# Nanobody designs against a Tsukamurella serine protease

The target is a serine protease from Tsukamurella, possibly a single domain of it.

Target sequence: MIVQPAGSAAMCQLGAILARGNGADQVRYAVVGKDCAAPVGTRIQDVDHKEDTLGTVAATVTGKDGAWSAVAVRLDDGAGFMLMSPPAVVRSGDDVGVHNTGETFRVSIDARGLLLLDGFSSPFGRSGASVFSTKGRLVGISAGTGSLAVPIAELIRTFAAMPGFDGVRLL

Starting nanobody, numbered sequentially along the chain: QVQLQESGGGLVQAGGSLRLSCAASGSSFEPDSMGWYRQAPGKQRELVAVIGLLYFRYADSVKGRFTISRDNAKNTVYLQMDSLRPEDTAVYYCNALLWDGTLTNYWGQGTQVTVSS

Predicted structure:
């Protein structure tokens, strides 16, 4: 899903949904791409339905050494989502798809454990895109920097280190 | 180049049910999201439901009564409408949003839903 901060021309993709807590106490977060970076409290909108917001920026997450970043959006109550857990783990030489490309890309894993998607580039509006295995399971999100993608495990680890995000899991 | 065809509209009594379908056709069709809008006479077109890859949402007025679903193999989106009310009377439009370097909305021609009291 393509989204944008309220009052901005910036666009990015919603690539994963994480949760903390259970039942009525569950809090859900969308992970959106770095192109939607905005102050905490900014409303995030569906690009096609600007009067309807999805949620509110809660944090910006940054990977080790600034290699990637993404935005955590606390989703409004009553939103629906597709369950994507458990994520797929890929190896160098596997093929993956990136949402909104219609293409597959060969994976190599770098020394940091990040994914390099051979032949992929992250043009405008593609940061935070879901990356899928050939069986349709969520692998990660596009970083918006070159051919990089962030595995779900790295995304969760980085979130869990943030204040207030301990115990997040993929939904 | 992308065409959307709605079906399933008609006349139904209050409390009844209808299922709308929207089939997408065209080469290499892979929408970012699909959805349903409606427009009653003298009113603005309003969102009813939207479904993306990970996320779906309903208008408050239809929550608990309507269900959106998608069959990716058939490039088809459905709207199951239950517990219909006279205020649900409208033309229902299918929508698809595509990203291919530019954002483009595609619209169906609409299907009439009429709910009699």
């Amino acid at each position: 899903m393509i989204v944008q901060p309220a009052g901005s021309a910036a666009m990015c993709q919603l690539g994963a949904i994480l949760a903390r807590g259970n039942g009525a106490d569950q809090v859900r977060y969308a992970v959106v791409g770095k192109d939607c970076a905005a102050p905490v409290g900014t409303r995030i909108q569906d690009v096609d339905h600007k009067e309807d917001t999805l949620g509110t920026v809660a944090a910006t997450v940054t990977g080790k050494d600034g290699a990637w970043s993404a935005v955590a959006v606390r989703l409004d109550d009553g939103a629906g989502f597709m369950l994507m857990s458990p994520p797929a783990v890929v190896r160098s030489g596997d093929d993956v798809g990136v949402h909104n490309t219609g293409e597959t890309f060969r994976v190599s894993i770098d020394a940091r454990g990040l994914l390099l998607l051979d032949g992929f580039s992250s043009p405008f509006g593609r940061s935070g895109a879901s990356v899928f295995s050939t069986k349709g399971r969520l692998v990660g999100i596009s970083a918006g920097t070159g051919s990089l993608a962030v595995p779900i495990a790295e995304l969760i680890r980085t979130f869990a280190a943030m204040p207030g995000f301990d115990g997040v899991r993929l939904l | 180049q992308v065409q959307l065809q709605e079906s399933g509209g008609g006349l139904v009594q209050a409390g009844g049910s209808l299922r709308l379908s929207c089939a997408a056709s065209g080469s290499s069709f892979e929408p970012d999201s699909m959805g349903w809008y409606r427009q009653a006479p003298g009113k603005q077109r309003e969102l009813v439901a939207v479904i993306g890859l990970l996320y779906f949402r309903y208008a408050d007025s239809v929550k608990g009564r309507f269900t959106i679903s998608r069959d990716n193999a058939k490039n088809t989106v459905y709207l199951q409408m239950d517990s219909l009310r006279p205020e649900d009377t409208a033309v229902y439009y299918c929508n698809a949003l595509l990203w291919d370097g530019t954002l483009t909305n595609y619209w169906g021609q609409g299907t009439q839903v009429t709910v009699s009291s």

All structures and binding outcomes here are computed predictions, with no affinity measurements behind them.

## Design 1: N105H

On the matter of N105H, in CDR3, predicted binding improves greatly over the starting nanobody. The asparagine has no consistent contact, whereas histidine hydrogen-bonds to target D48, probably because its ring carries a donor farther toward the carboxylate. Binder E30 also gains hydrogen bonds to target H99 and the G102 backbone, so the benefit may not be purely local. This design becomes the reference, the baseline for comparison.

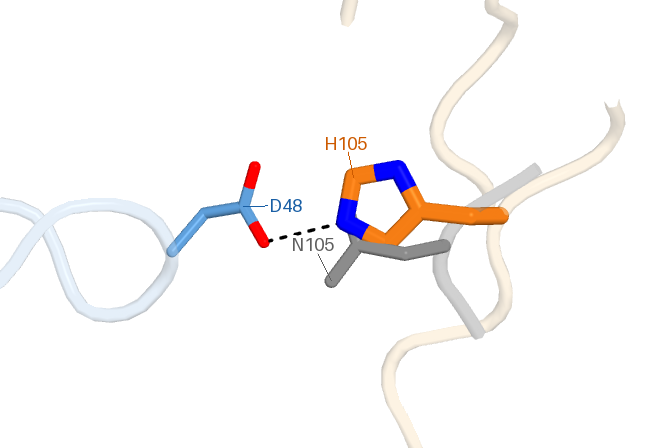
N105H beside target D48, with the old side chain in gray, the new one in orange and target residues in blue. The close-ups each come from a single predicted structure, whose polar contacts are dashed; only those that persist from model to model count as bonds in the text.

## Design 2: E30S, D32S, L54M, Y55P

When E30S, D32S, L54M and Y55P enter the reference, predicted binding declines sharply, and no reliable pose emerges. In the reference, CDR1 residues E30 and D32 hydrogen-bond to the target's H99–G102 loop, while CDR2 residue Y55 rests on target M1, L54 and F81. Serines may be too short for those bonds, and proline removes an aromatic ring while constraining the backbone. No single change can be blamed.

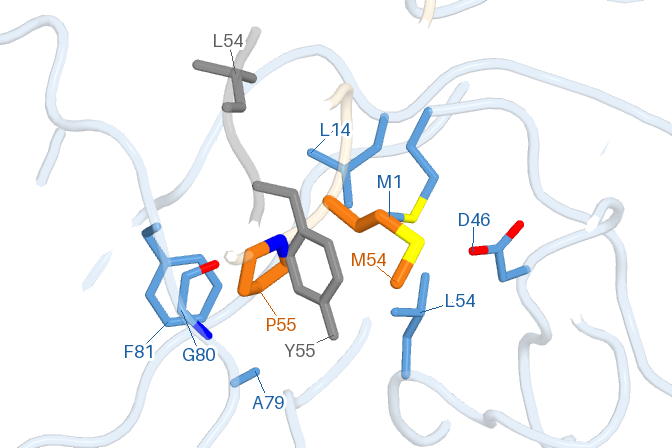
L54M and Y55P, laid onto the reference pose, near target M1, L14, L54 and F81.

## Design 3: D32T

According to the structural model, D32T decreases binding, so the reference stands. Threonine keeps a hydrogen bond to the target's M1 backbone, and its own backbone still bonds to target N100. It loses aspartate's packing against target M1 and I2 and the other bond to N100, suggesting that a short, branched side chain fits poorly here.

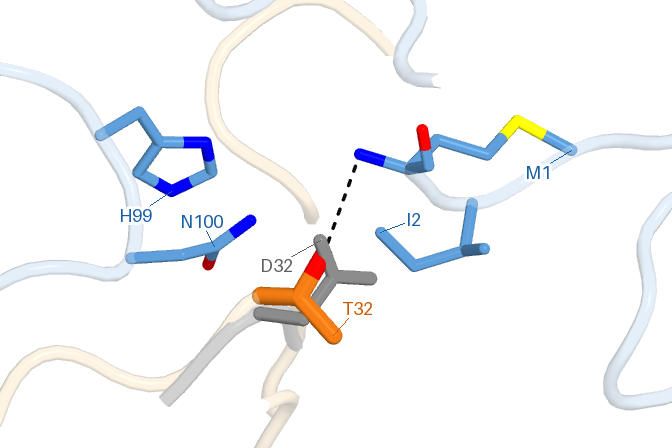
D32T with target M1, I2, H99 and N100.

## Design 4: D32N, G52S, L53I, L54M

With D32N, G52S, L53I and L54M, predicted binding improves. Binder N32 still packs against target M1 and I2, and its backbone hydrogen bond shifts from target M1 to I2. In CDR2, S52 meets target M1, and I53 touches target F132 as well as H99. Binder M54 keeps leucine's contacts with target L14, G15, A16 and M84 and its backbone pairing with M82, while also reaching I17 and L138.

Fuller packing on this nonpolar surface plausibly outweighs the lost bond between binder E30 and target H99, though no change is isolated. All four carry forward into the new reference.

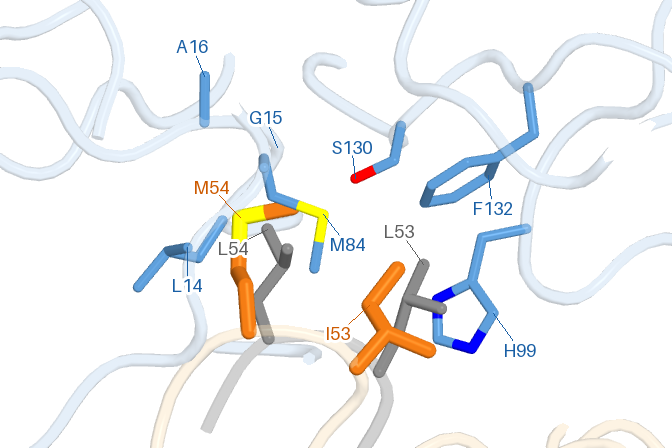
L54M and L53I among target L14, G15, A16, M84, H99 and F132.

## Design 5: R57Y

For R57Y alone, predicted binding suffers badly, with no dependable pose. In the reference, this CDR2 arginine forms salt bridges with target D46 and D52. Tyrosine cannot supply that charge, and in this setting nothing appears to compensate. The reference keeps R57.

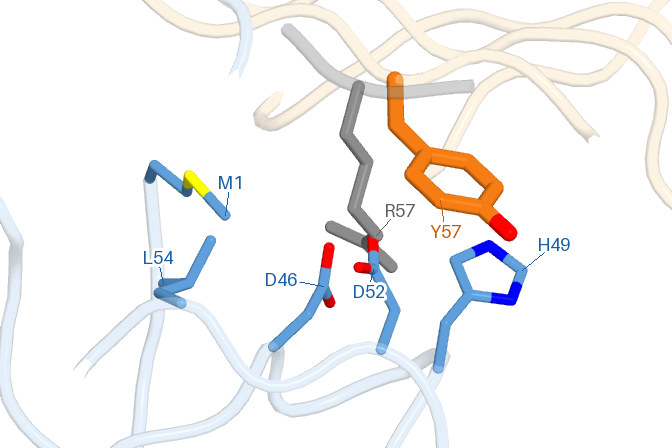
R57Y near target M1, D46, H49 and D52.

## Design 6: V50Y

When V50Y is introduced, modelled binding declines. The CDR2 valine only grazes target M1 and D46, while tyrosine hydrogen-bonds to D46 and packs against target H49. However, binder R57 loses its salt bridge to D46, and framework Y37 loses its packing on H49. The larger ring seems to win contacts at its neighbours' expense, and it is not kept.

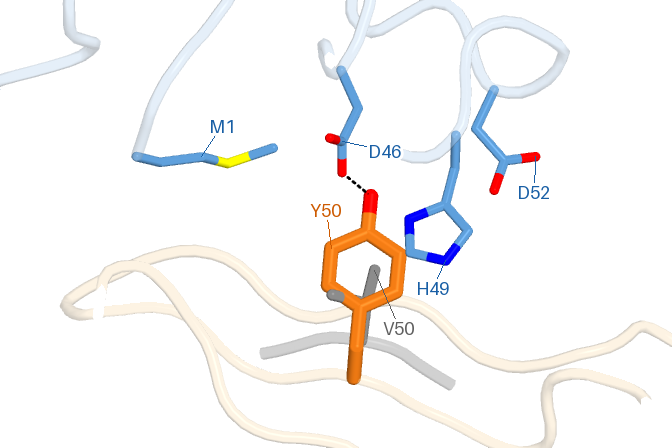
V50Y with target M1, D46, H49 and D52.

## Design 7: P31Q, N32V, M54K, F56S

The model predicts that P31Q, N32V, M54K and F56S together greatly decrease binding, leaving no credible pose. Lysine brings a charge to the nonpolar site that binder M54 fills, and serine removes the ring that binder F56 lays over target G80, F81 and M82. Valine also lacks the hydrogen-bonding amide of binder N32. Any of these could contribute, and the reference stands.

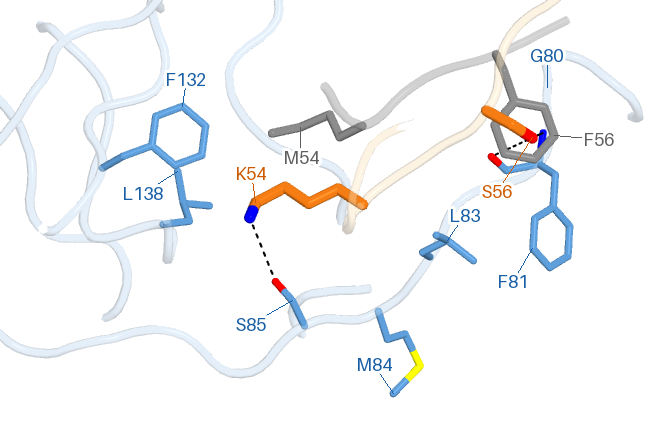
M54K and F56S near target G80, F81, M84 and L138.

## Design 8: N32L, V50H, Y55M, F56M

As for N32L, V50H, Y55M and F56M, predicted binding suffers severely and the pose is unresolved. Leucine removes the polar group at binder position 32, and histidine adds bulk near target D46. The methionines replace rings that cover target M1, L54 and A79–M82 in the reference. Greasy character alone may not substitute for their flat shape, but the effects cannot be separated.

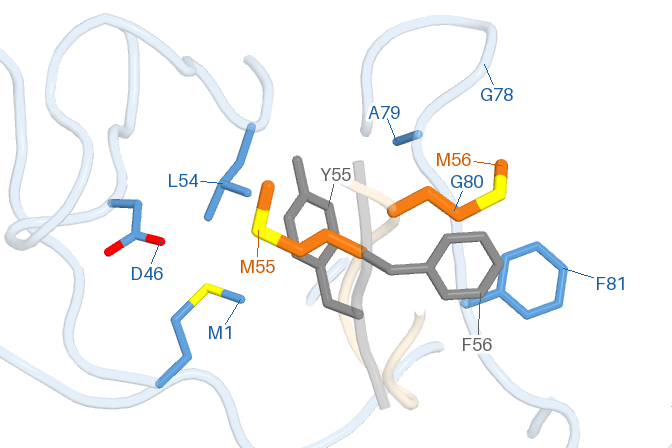
Y55M and F56M near target M1, L54, A79, G80 and F81.

## Design 9: F29P, E30S, N32D, L97F

Once F29P, E30S, N32D and L97F are introduced, predicted binding declines steeply. Binder D32 hydrogen-bonds to target H99 and the M1 and I2 backbone, and binder F97 adds target V47 to leucine's contact with D48. But binder P29 and S30 only brush target N100, and E30's bonds to the N100 and G102 backbone disappear. Binder P31 loses its bond to target H99, and binder W99 leaves target N100 and R126. A looser hold on the H99–G102 loop is the likely cost, and the reference is unchanged.

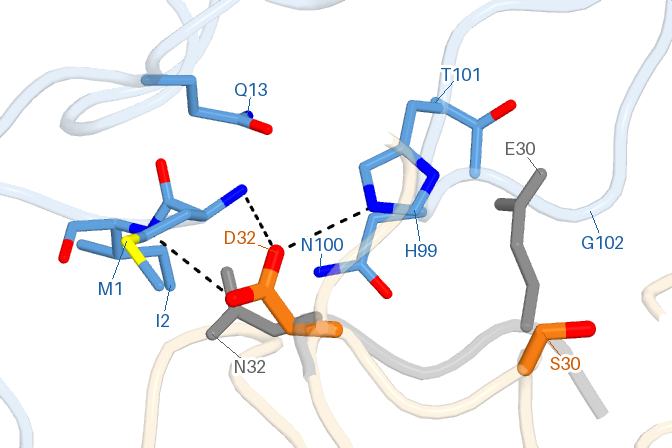
N32D and E30S with target M1, I2, H99, N100 and G102.

## Design 10: R57Y, L97P, W99Y, L103S

According to the model, R57Y, L97P, W99Y and L103S strongly decrease binding, and no convincing pose forms. R57Y already does this alone in the same reference, so little can be learned about the CDR3 changes. They shrink side chains that rest on the target: L97 on D48, W99 on I2, N100 and R126, and L103 on I2 and V47.

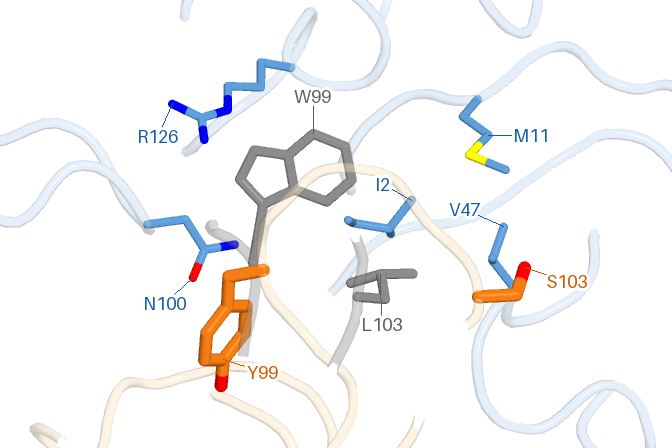
W99Y and L103S near target I2, M11, V47, N100 and R126.

## Design 11: E30D, N32D, M54F, T102G

With E30D, N32D, M54F and T102G, predicted binding suffers. The two aspartates hydrogen-bond extensively to the target's H99–G102 loop, and binder position 102 makes no lasting contact either way. Binder F54 still covers target L14–I17 but loses methionine's packing on M84 and backbone pairing with M82. Binder Y37, R57 and W99 also shed contacts. The rigid ring may unseat CDR2, costing more than the added polar contacts return. The reference stays.

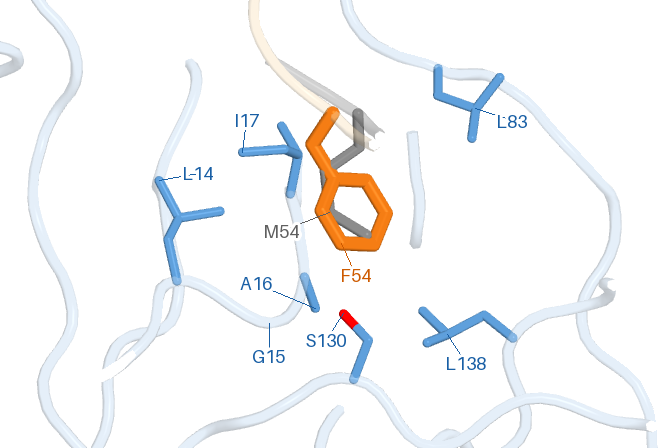
M54F among target L14, G15, A16, I17, S130 and L138.

## Design 12: L103W

When L103W enters the reference, predicted binding falls sharply, with no trustworthy pose. The CDR3 leucine sits against target I2 and V47. Tryptophan is also hydrophobic but much larger, so limited room is the likely explanation. L103 is retained.

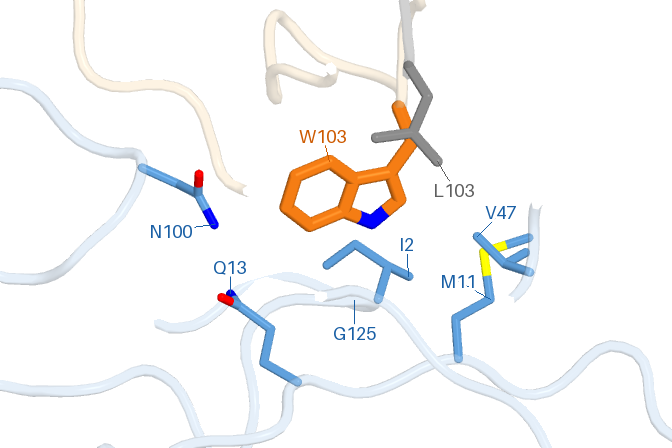
L103W near target I2, M11, V47 and N100.

## Design 13: I53D, Y55R, F56L, L103Y

In the structural model, I53D, Y55R, F56L and L103Y greatly decrease binding, and the nanobody finds no reliable placement. Aspartate puts a charge where binder I53 meets target H99 and F132, and arginine puts another where binder Y55 meets target M1, L54 and A79. Both probably suit these largely nonpolar surfaces poorly. An aromatic ring at binder position 103 is again suspect, though not isolated here.

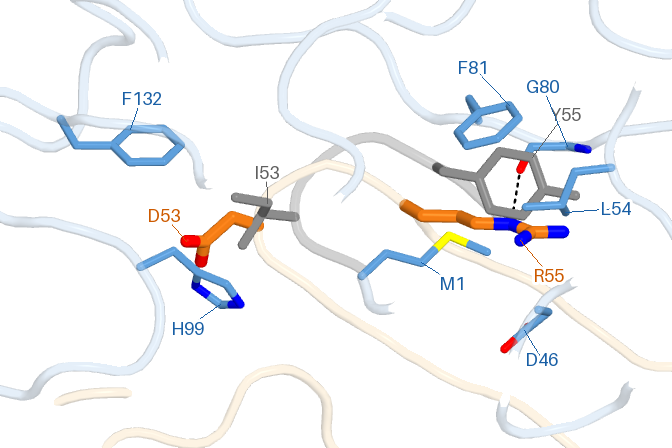
Y55R and I53D near target M1, L54, F81, H99 and F132.

## Design 14: E30D, P31F, I51A, R57Y

On the combination of E30D, P31F, I51A and R57Y, predicted binding improves. Binder D30 gains a hydrogen bond to target H99, which F31 only skims, and binder A51 gives up isoleucine's contact with target M82. Binder Y57 trades the salt bridges for a hydrogen bond to target D46 and packs against M1, D46 and D52. Binder Y55 now also reaches target L14, I17 and F81, while binder N32 and L103 stop packing on target I2.

Since R57Y alone is strongly unfavorable, its effect depends on the accompanying changes. The smaller A51 may let CDR2 settle differently, but no design tests that separately. All four carry forward into the new reference.

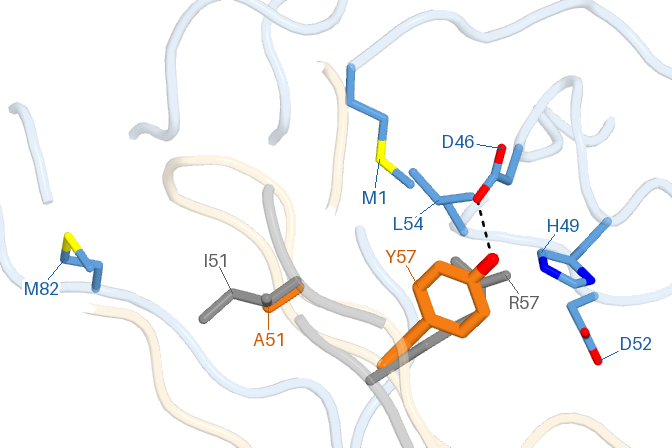
R57Y and I51A with target M1, D46, D52 and M82.

## Design 15: V50W, Y55M, F56L, Y57R

When V50W, Y55M, F56L and Y57R are introduced, modelled binding declines. Binder L56 preserves phenylalanine's contacts, but M55 loses tyrosine's packing on target L54, A79 and F81. Binder W50 presses on target M1, D46 and H49, while the restored R57 forms a salt bridge only with target D52. Framework Y37 and L47 lose their packing on target H49. As with V50Y, bulk at position 50 may displace useful neighbours. The reference stands.

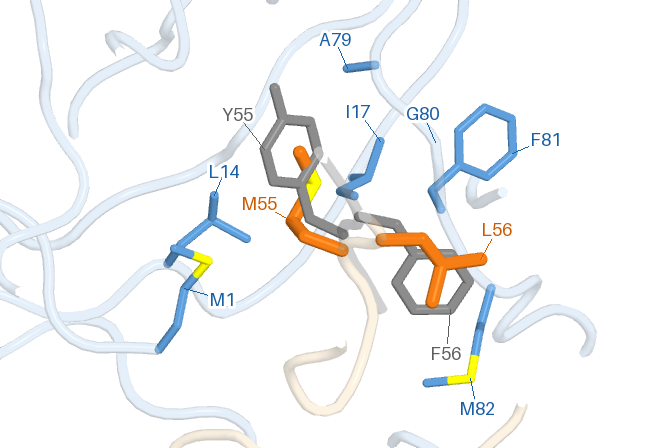
Y55M and F56L with target L14, I17, A79, G80, F81 and M82.

## Design 16: N32W, S52T, G101W, L103F

The model predicts that N32W, S52T, G101W and L103F greatly decrease binding, with no clear pose. Every change adds bulk: binder positions 32 and 52 lie against target M1, position 101 near target R126, and position 103 against target V47. Crowding is plausible, and tryptophan probably cannot reproduce N32's hydrogen bonds. None is kept.

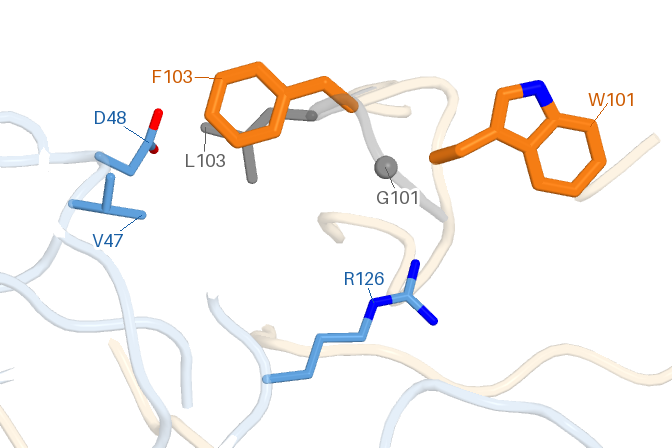
G101W and L103F, laid onto the reference pose, near target V47, D48 and R126.

## The resulting nanobody

Design 14 is the best overall, with a confidently modelled interface and far better predicted binding than the start. It carries E30D, P31F, D32N, I51A, G52S, L53I, L54M, R57Y and N105H.

Final sequence: QVQLQESGGGLVQAGGSLRLSCAASGSSFDFNSMGWYRQAPGKQRELVAVASIMYFYYADSVKGRFTISRDNAKNTVYLQMDSLRPEDTAVYYCNALLWDGTLTHYWGQGTQVTVSS

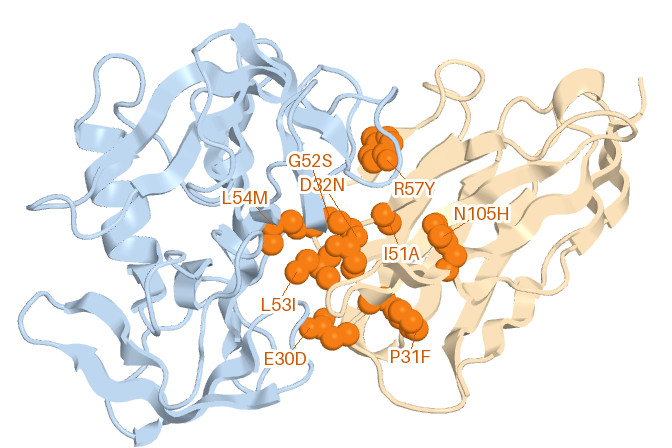
The final complex, with the target in pale blue, the binder in pale orange and side chains that differ from the start as orange spheres.

## What this target wants

The predictions favor a largely hydrophobic CDR2 at binder positions 53–56. Isoleucine at 53 meets target H99 and F132, flexible methionine at 54 covers target L14–I17 and M84, and aromatic rings at 55 and 56 cover the region around target F81. The backbone at 54 and 56 pairs with target M82 and G80. Designs with charges at 53–55 fare poorly, though always alongside other changes.

Around that patch, the predictions favor polar partners: an acidic residue at binder 30 for the target's H99–G102 loop, asparagine or aspartate at 32 for the target's N-terminus and N100, and histidine at 105 for target D48, the only gain traced to a single change. Binder 57 faces target D46 and D52 and takes arginine, or tyrosine when accompanied by D30, F31 and A51.

The models also favor keeping framework Y37 and L47 against target H49, W99 against target I2 and N100, and L103 against target V47. They disfavor aromatic bulk at binder 50 and 103, threonine at 32, and new contacts that displace established ones.